Mutating an antibody Fv against a putative integron gene cassette protein

The target is a bacterial putative integron gene cassette protein, its residues named without a prefix: MTKLTTRDSNGHDVRIGDSIRVLSLDMDAFDFLQENERNDIESMIDEVFEVEDTYKSGTAKITKSLNRGRGRSETHTITLLPMQFQLVQSTLAGV

The starting binder is an antibody Fv, its heavy (H:) and light (L:) chains each numbered sequentially: VH: QVQLVQSGAEVKKPGSSVKVSCKASGGLGYLDAISWVRQAPGQGLEWMGGIVLQIDKSNYAQKFQGRVTITADESSAYMELSSLRSEDTAVYYCATRQTTETKKITEYWGQGTLVTVSS VL: DIQMTQSPSTLSASVGDRVTITCRASQNIDDRLAWYQQKPGKAPNLLIYKASNLETGVPSRFSGSGSGTEFTLTISSLQPDDLATYYCQQKRGAWTFGQGTKVEVK

Co-folded model of the target and the binder:
């Protein structure tokens, strides 16, 4: 079943399950957060993630899990704007 | 152009809570963050806290930690201040920033909401 | 939270004067400083971001300088329309404002 699509920075269709690369984040938007939270978010840049959801606003949702040691992990979910990501692998790959 | 429209003025008794809303034209989906700033009569600007919308995370000024909660839904942000005192009488502003496709940063401010706390 | 100390608290100057307002941070904030203008009964307006960058539509008589802990807002030639209160604000962690400088035109 085809799910709601959005567009990446190049205008390519992106849907749930696609792999996308985070191109950029405006780290100034995070200026009032604690430094460790800003650093965790910044670490997503240039990494590839699976799209968890898409919205009519044109945004795409991803999550990064970070290992904090001693069996602890932290997760950060971000909703990306079209200009902030680029399609790497479509779920329709090879078609 | 973003317009921020805040809820109307309120009169509250000491010890109660107030929740001020801030509605963005076209919704919040294109905005980076919402901050709340207050100004008591004849006084300066005081940041209370903010929420980063892309990650749904908030931070607060130390002075208000434990009394303020900032949240958002798809169209509006909210600031709730509890255990009100007369010193909390102020105009409360929401403010947002938006990063355009050309990476210009633009700030928009709501019209302000007067909250009066009187015994 | 980082404290911002602004001086003077008030100043009065003639049209055409050079006006300087200073702002000091309690710790290094790099260039993460903004200046705002607020006229009575209005929300603040951003003048300068990242210490020295003029916001769109702001007259060129306004300028900002500084980094680290010491910052300056300058109005090169004061105009009647510059009657306002000016605030500095740091943006490196939980935001804080200076206490404001009220500028009166003689």
């Amino acid at each position: 079943m085809t799910k709601l699509t959005t567009r990446d920075s190049n205008g390519h269709d992106v849907r749930i399950g696609d792999s996308i690369r985070v191109l950029s984040l405006d780290m100034d938007a995070f200026d009032f957060l604690q430094e460790n939270e800003r650093n965790d978010i910044e670490s997503m840049i240039d990494e590839v993630f699976e799209v968890e959801d898409t919205y009519k606003s044109g945004t795409a949702k991803i999550t990064k899990s970070l290992n904090r040691g001693r069996g602890r992990s932290e997760t950060h979910t971000i909703t990306l704007l079209p200009m902030q990501f680029q399609l790497v692998q479509s779920t329709l790959a090879g078609v | 152009q973003v317009q921020l429209v805040q809820s109307g003025a309120e009169v509250k008794k000491p010890g109660s809570s107030v929740k001020v809303s801030c509605k963005a034209s076209g919704g919040l989906g294109y905005l980076d963050a919402i901050s709340w700033v207050r100004q008591a009569p004849g006084q300066g600007l005081e940041w209370m806290g903010g929420i980063v919308l892309q990650i749904d995370k908030s931070n607060y000024a130390q002075k208000f930690q434990g009394r303020v909660t900032i949240t958002a839904d798809e169209s509006s942000a909210y600031m709730e201040l509890s255990s009100l005192r007369s010193e909390d009488t102020a105009v409360y502003y929401c403010a947002t920033r938006q990063t355009t496709e050309t990476k210009k940063i633009t700030e928009y401010w709501g019209q302000g909401t007067l909250v009066t706390v009187s015994s | 939270d980082i404290q911002m100390t602004q001086s003077p608290s008030t100043l009065s100057a003639s049209v055409g004067d050079r006006v300087t307002i200073t702002c000091r941070a309690s710790q290094n904030i790099d260039d993460r400083l903004a200046w705002y203008q607020q006229k009575p009964g209005k929300a603040p307006n951003l003048l300068i971001y990242k210490a020295s960058n003029l916001e769109t539509g702001v007259p060129s008589r306004f300028s900002g300088s500084g980094s680290g802990t010491e910052f300056t807002l300058t109005i090169s030639s004061l105009q009647p329309d510059d009657l306002a209160t000016y605030y500095c604000q740091q943006k490196r962690g939980a935001w804080t404002f200076g206490q404001g400088t009220k500028v009166e035109v003689k």

All structures and changes in binding described here are computed predictions, not measurements.

The first design puts phenylalanine in place of H:Gly50, lysine in place of H:Arg97 and glutamate in place of L:Arg92. The glycine grazes Phe32, H:Arg97 forms a salt bridge with Asp26 and rests against Asp28, and L:Arg92 brushes Asp31. Predicted binding after these mutations is reduced, so the starting binder remains the current lead. Lysine keeps the salt bridge but leaves Asp28, and glutamate brings negative charge near Asp31. The new ring meets Phe32, which loses contact with H:Ala33 and H:Trp47. Crowding and repulsion may both contribute.

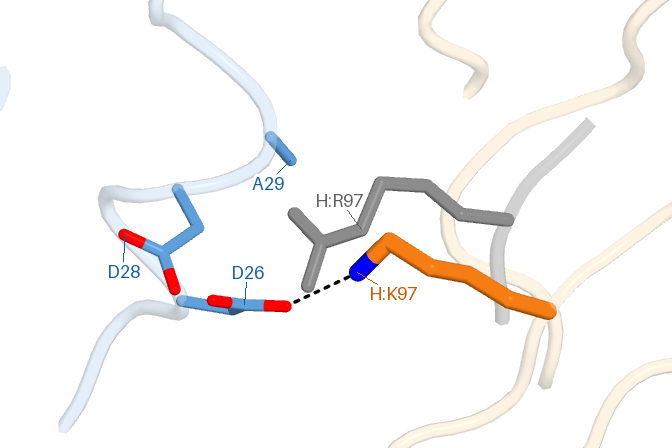
Lysine in place of H:Arg97 near Asp26, Asp28 and Ala29, with the old side chain gray, the new one orange and target residues blue. Dashes in these pictures mark polar contacts in a single prediction; the text goes by what most predictions agree on, which may be fewer bonds.

The next design has leucine in place of H:Asp32, tyrosine in place of H:Gly50 and methionine in place of H:Ile55. The aspartate touches Ala29 near the like-charged Asp26, the glycine borders Phe32, and the isoleucine lies against Phe30 and Ile78. This variant shows greatly reduced predicted binding. Its placement on the target is too uncertain to assign contacts, though a ring at H:50 may again crowd the interface.

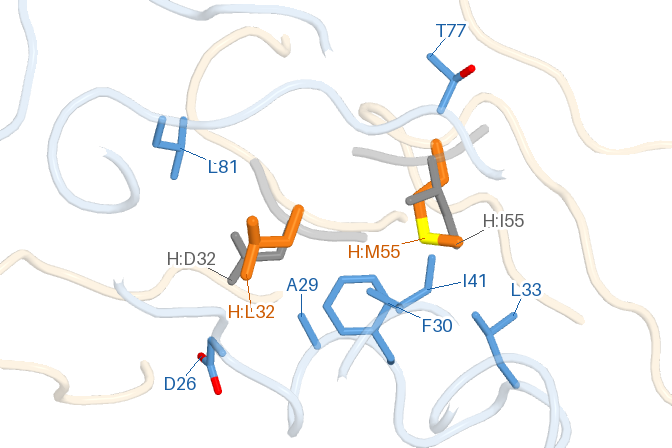
Methionine in place of H:Ile55 and leucine in place of H:Asp32, laid onto the earlier pose near Asp26, Ala29, Phe30 and Ile41.

Tyrosine in place of L:Trp95 alters a residue that hydrogen-bonds to Asp31 and packs against Asp31 and Phe32. Compared with the current lead, it produces tighter modelled binding and is carried forward. Tyrosine keeps the packing without the hydrogen bond, and L:Arg32 gains contact with Arg38. A smaller aromatic ring may simply fit better here.

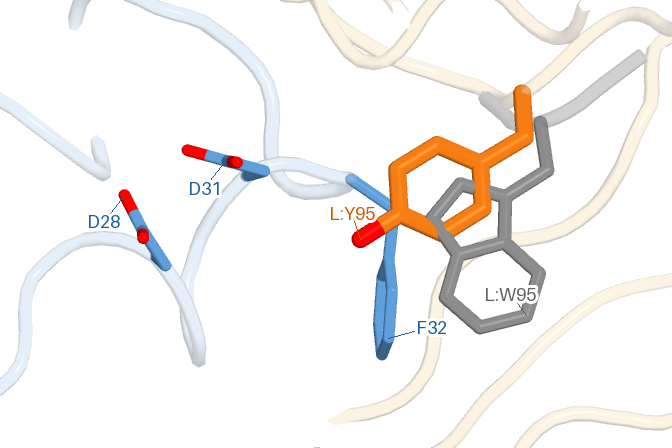
Tyrosine in place of L:Trp95, beside Asp28, Asp31 and Phe32.

Alanine in place of H:Ile51 and glutamine in place of L:Ala94, both at the edge of Phe32, accompany aspartate in place of L:Tyr95, which covers Asp31 and Phe32. The prediction is weakened binding relative to the current lead. All three new residues make only glancing contact, and H:Ala33 loses Phe32. Trading an aromatic ring for a carboxylate beside Asp31 is a plausible cause.

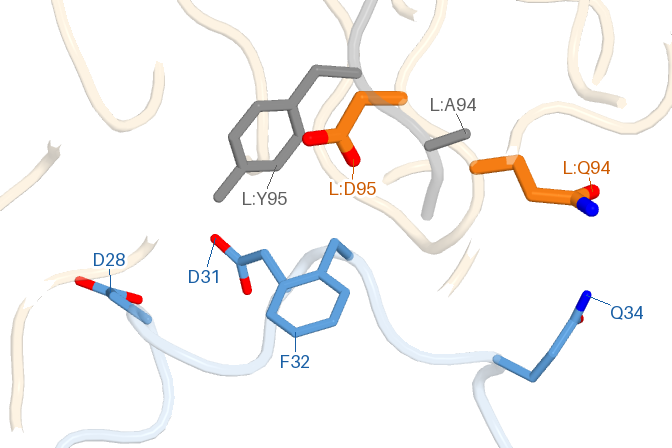
Aspartate in place of L:Tyr95 and glutamine in place of L:Ala94, with Asp31, Phe32 and Gln34.

Valine in place of H:Gln54 changes a residue that touches Ile78 and hydrogen-bonds to Gln84 and the Thr79 backbone. The computed effect is strongly unfavorable. Valine packs against Phe30 and Ile78 and preserves the backbone pairing with Thr79, but the side-chain hydrogen bonds disappear. Nonpolar contact apparently cannot replace the glutamine amide.

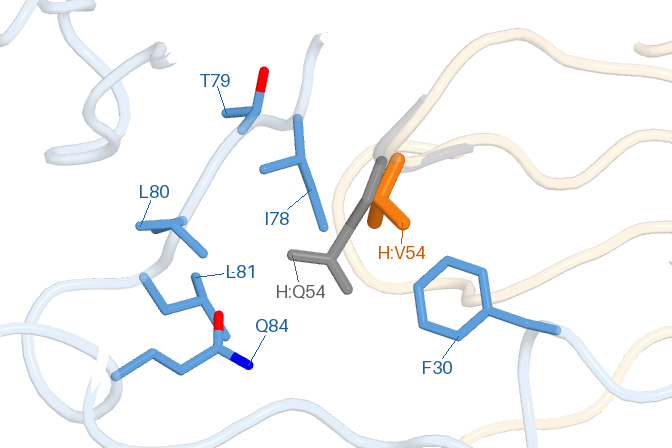
Valine in place of H:Gln54, with Phe30, Ile78, Thr79 and Gln84.

Another design combines threonine in place of H:Ala33, tyrosine in place of H:Ile55 and valine in place of H:Thr99. In the current lead, the alanine touches Phe32, the isoleucine meets Phe30, Ile41 and Ile78, and H:Thr99 hydrogen-bonds to Asp26. Predicted binding after these mutations is improved, and all three are kept. H:Tyr55 spans Phe30, Leu33, Glu37, Ile41 and His76, hydrogen-bonding to Glu37 and His76. H:Thr33 adds contact with Ala29, while H:Val99 gives up the bond to Asp26. Tyrosine seems suited to a hydrophobic patch with a polar rim, although its contribution is not isolated.

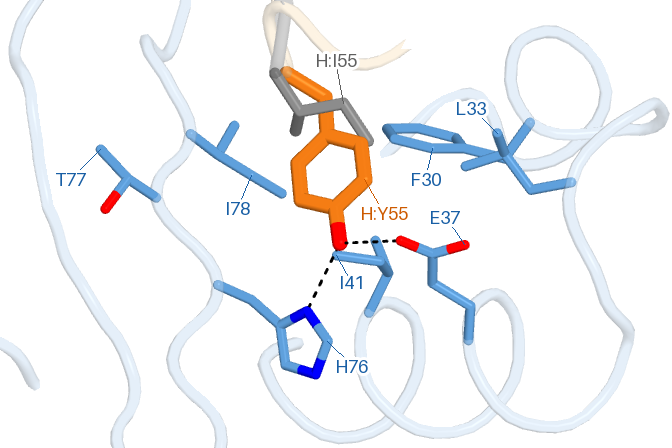
Tyrosine in place of H:Ile55, among Phe30, Leu33, Glu37, Ile41 and His76.

Next come serine in place of H:Asn59, serine in place of L:Arg32 and histidine in place of L:Tyr95. The asparagine touches Phe32 and bonds to its backbone, the arginine pairs with Asp31 close to Arg38, and the tyrosine covers Asp31 and Phe32. The variant shows essentially unchanged predicted binding and is not adopted. H:Ser59 preserves the asparagine's contacts, L:Ser32 disengages, and histidine touches Phe32 while hydrogen-bonding to Asp31. That bond and reduced repulsion from Arg38 may offset the lost salt bridge.

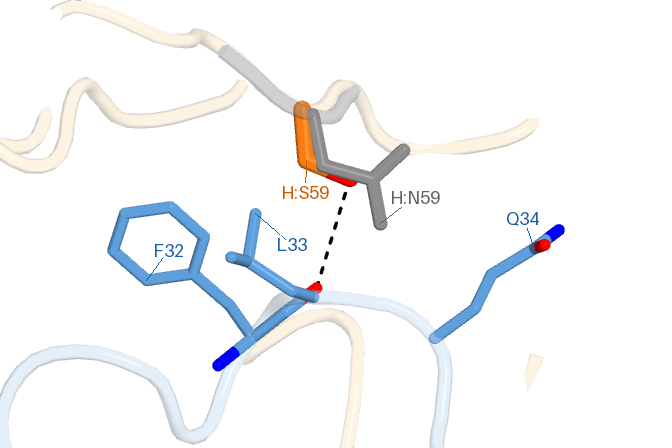
Serine in place of H:Asn59, beside Phe32, Leu33 and Gln34.

Threonine in place of H:Ser58 adds a methyl group to a residue that only skims Leu33. Compared with the current lead, it produces about equivalent modelled binding and is set aside. Threonine stays just as peripheral, and contacts gained by the light chain with Asp31 and Glu35 bring no evident benefit.

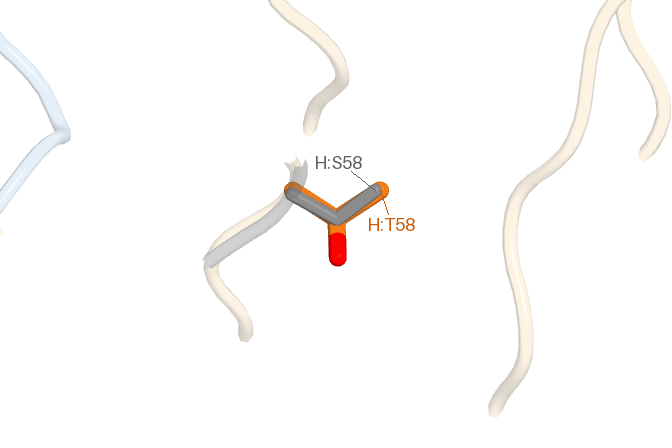
Threonine in place of H:Ser58, with no target residue near enough to be drawn.

Aspartate in place of H:Asn59 puts a charge on the residue that touches Phe32 and bonds to its backbone. The prediction is little change in binding, and the current lead stands. The packing survives without the hydrogen bond, suggesting that this bond contributes little.

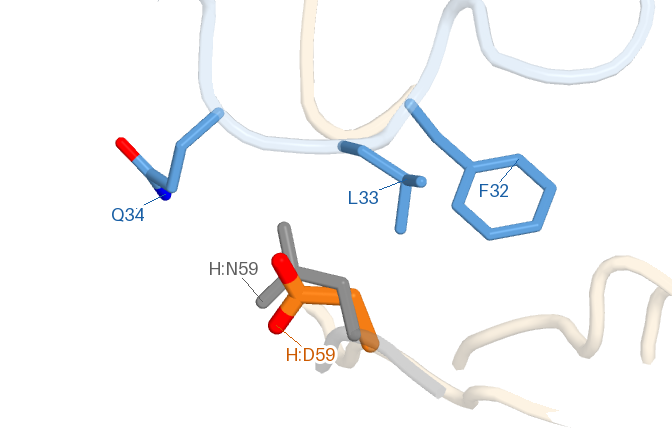
Aspartate in place of H:Asn59, beside Phe32, Leu33 and Gln34.

Proline in place of H:Tyr55 comes with lysine in place of L:Arg92 and histidine in place of L:Ala94. The tyrosine fills the patch around Phe30 and His76, the arginine sits near Arg38, and the alanine grazes Phe32. The computed effect is strongly unfavorable. Proline retains Phe30, Ile41 and His76 without hydrogen bonds, and the other new residues scarcely reach the target. H:Gln54 loses its Gln84 bond and its backbone pairing with Thr79, as L:Gly93 loses its pairing with Asp31. Proline may distort its loop, though the light-chain mutations could share responsibility.

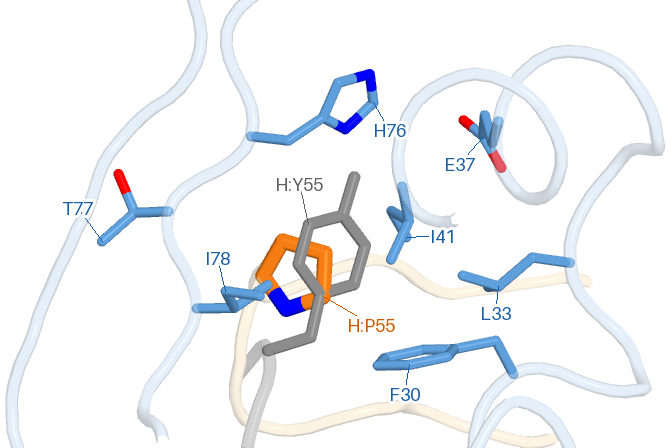
Proline in place of H:Tyr55, among Phe30, Glu37, Ile41 and His76.

The following design has serine in place of H:Val52, arginine in place of H:Val99 and asparagine in place of L:Lys91. H:Val52 nestles among Ala29, Phe30, Phe32 and Leu33, while the others brush Asp26 and Asp31, respectively. Predicted binding after these mutations is reduced. Arginine bonds to Thr79 and touches Leu81, but serine and asparagine make only marginal contact, and H:Gln54 loses its side-chain hydrogen bonds. Those losses, along with the vacated hydrophobic space, probably outweigh what arginine adds.

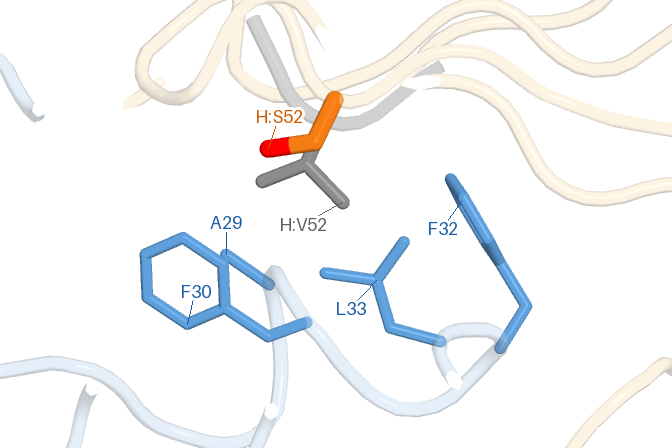
Serine in place of H:Val52, with Ala29, Phe30, Phe32 and Leu33.

Alanine in place of both H:Tyr30 and H:Leu31, with phenylalanine in place of L:Leu33, changes residues that have no persistent target contact in the current lead. The variant shows improved predicted binding and becomes the current lead. H:Ala31 settles against Leu81, H:Ala30 skims Thr59 and Leu81, and L:Phe33 stays off the interface. Elsewhere, L:Arg32 engages Glu35 and the Asp31 backbone, while H:Asp32 leaves Ala29 and the like-charged Asp26. The benefit may come from repositioned loops, and no single mutation can be credited.

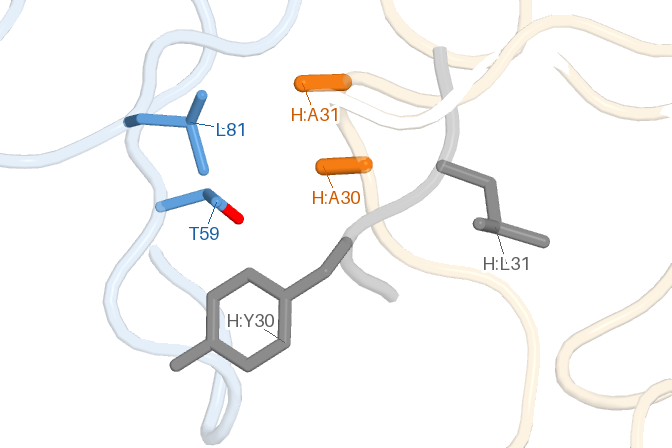
Alanine in place of H:Tyr30 and H:Leu31, with the old binder laid onto the new pose near Thr59 and Leu81.

Asparagine then goes in place of each of H:Ser35, H:Gly50 and H:Tyr55. The first two border Phe32, while the tyrosine covers its hydrophobic patch and bonds to Glu37 and His76. Compared with the current lead, this produces looser modelled binding. H:Asn55 keeps only Phe30, H:Asn35 has no lasting contact, and H:Asn50 meets Phe32 as H:Thr33 loses it. Removing the ring and crowding H:50 are both plausible costs.

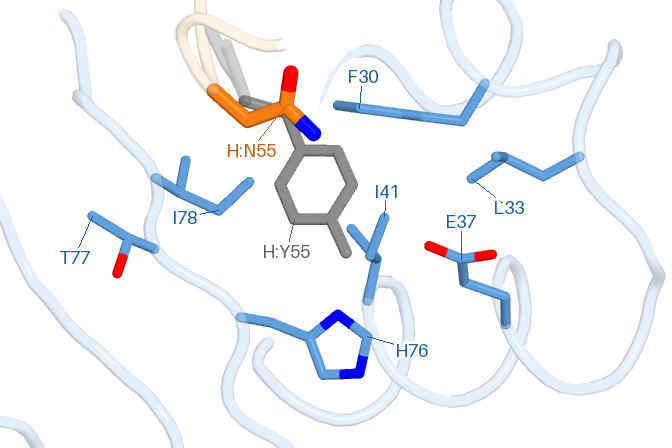
Asparagine in place of H:Tyr55, among Phe30, Leu33, Glu37 and His76.

Valine in place of H:Ala31 is joined by tyrosine in place of H:Thr33 and isoleucine in place of L:Ala94. H:Ala31 touches Leu81, the threonine meets Ala29 and Phe32, and L:Ala94 now pairs with the Phe32 backbone. The computed effect is unfavorable. Tyrosine keeps the threonine's partners, but valine loses Leu81 and isoleucine loses the backbone bond. The added bulk may prevent the loops from seating closely.

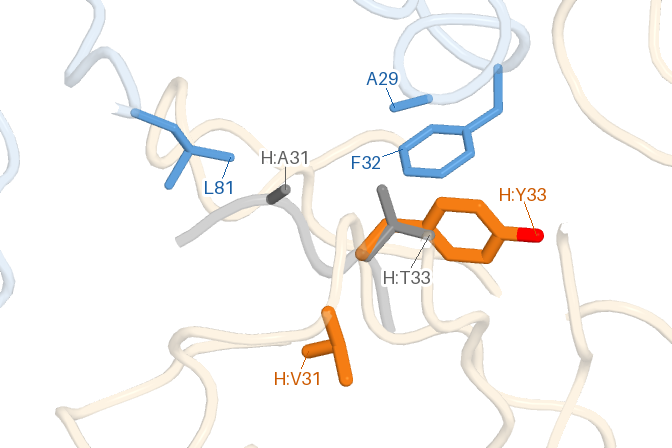
Tyrosine in place of H:Thr33 and valine in place of H:Ala31, with Ala29, Phe32 and Leu81.

Threonine in place of H:Ser35 enlarges a residue that hardly reaches Phe32. The prediction is about the same binding as the current lead, which is retained. Threonine does pack against Phe32, but the extra contact appears to be worth little.

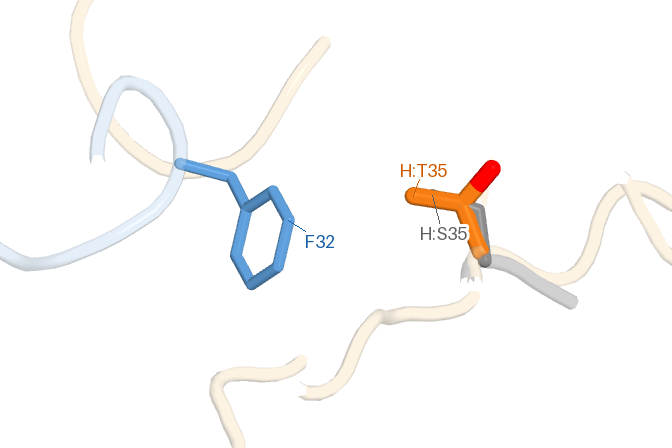
Threonine in place of H:Ser35, beside Phe32.

Threonine in place of H:Val99 restores the original residue where valine only brushes Asp26. The computed effect is negligible, and valine stays. The hydrogen bond to Asp26 returns and H:Glu101 touches Met83. The bond may merely repay the cost of displacing water, and the result suggests that valine did not drive the earlier gain.

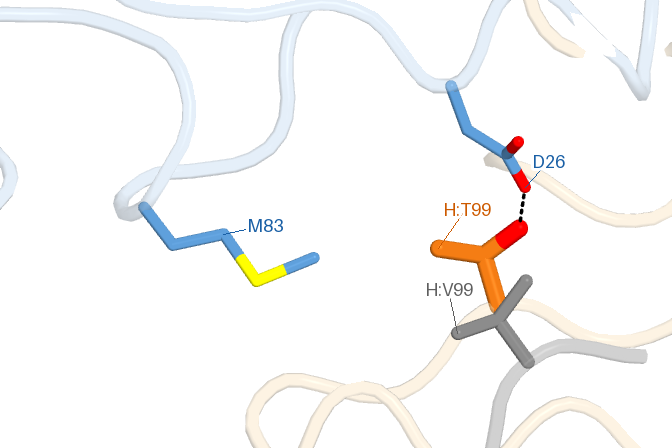
Threonine in place of H:Val99, with Asp26 and Met83.

The best design overall carries H:Ala30, H:Ala31, H:Thr33, H:Tyr55, H:Val99, L:Phe33 and L:Tyr95. Its interface is confidently modelled, and its predicted binding is far better than that of the starting binder.

Its sequence is: VH: QVQLVQSGAEVKKPGSSVKVSCKASGGLGAADTISWVRQAPGQGLEWMGGIVLQYDKSNYAQKFQGRVTITADESSAYMELSSLRSEDTAVYYCATRQVTETKKITEYWGQGTLVTVSS VL: DIQMTQSPSTLSASVGDRVTITCRASQNIDDRFAWYQQKPGKAPNLLIYKASNLETGVPSRFSGSGSGTEFTLTISSLQPDDLATYYCQQKRGAYTFGQGTKVEVK

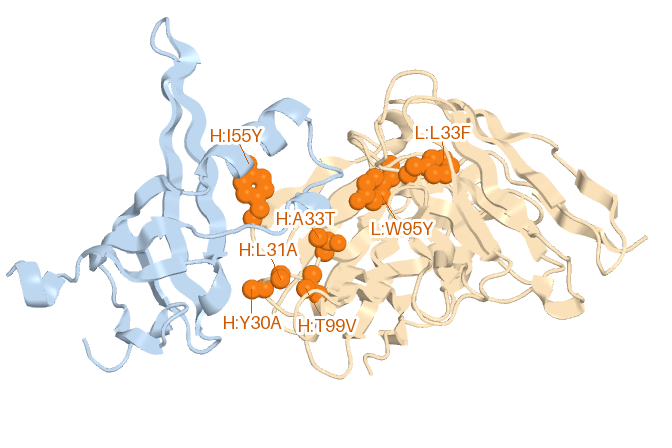
The whole final complex, with the target pale blue, the binder pale orange and side chains that differ from the start as orange spheres.

The predictions favor a binder that covers the target's hydrophobic Phe30, Phe32 and Leu33 while satisfying the polar groups around them. The clearest evidence, from single mutations, supports glutamine at H:54, bonding to Thr79 and Gln84, and tyrosine over tryptophan at L:95. Combined mutations point to a nonpolar valine at H:52, a tyrosine at H:55 reaching Glu37 and His76, and small residues at H:30, H:31, H:33 and L:94. In the final model, the basic H:Arg97, L:Lys50, L:Arg32 and L:Arg92 complement the acidic Asp26, Asp28, Asp31 and Glu35.

Conservative changes at H:35, H:58, H:59 and H:99 make little predicted difference, even when a hydrogen bond comes or goes. The predictions argue against removing the amide at H:54 and, less directly, against enlarging H:Gly50, putting proline or asparagine at H:55, or placing acidic side chains beside Asp31.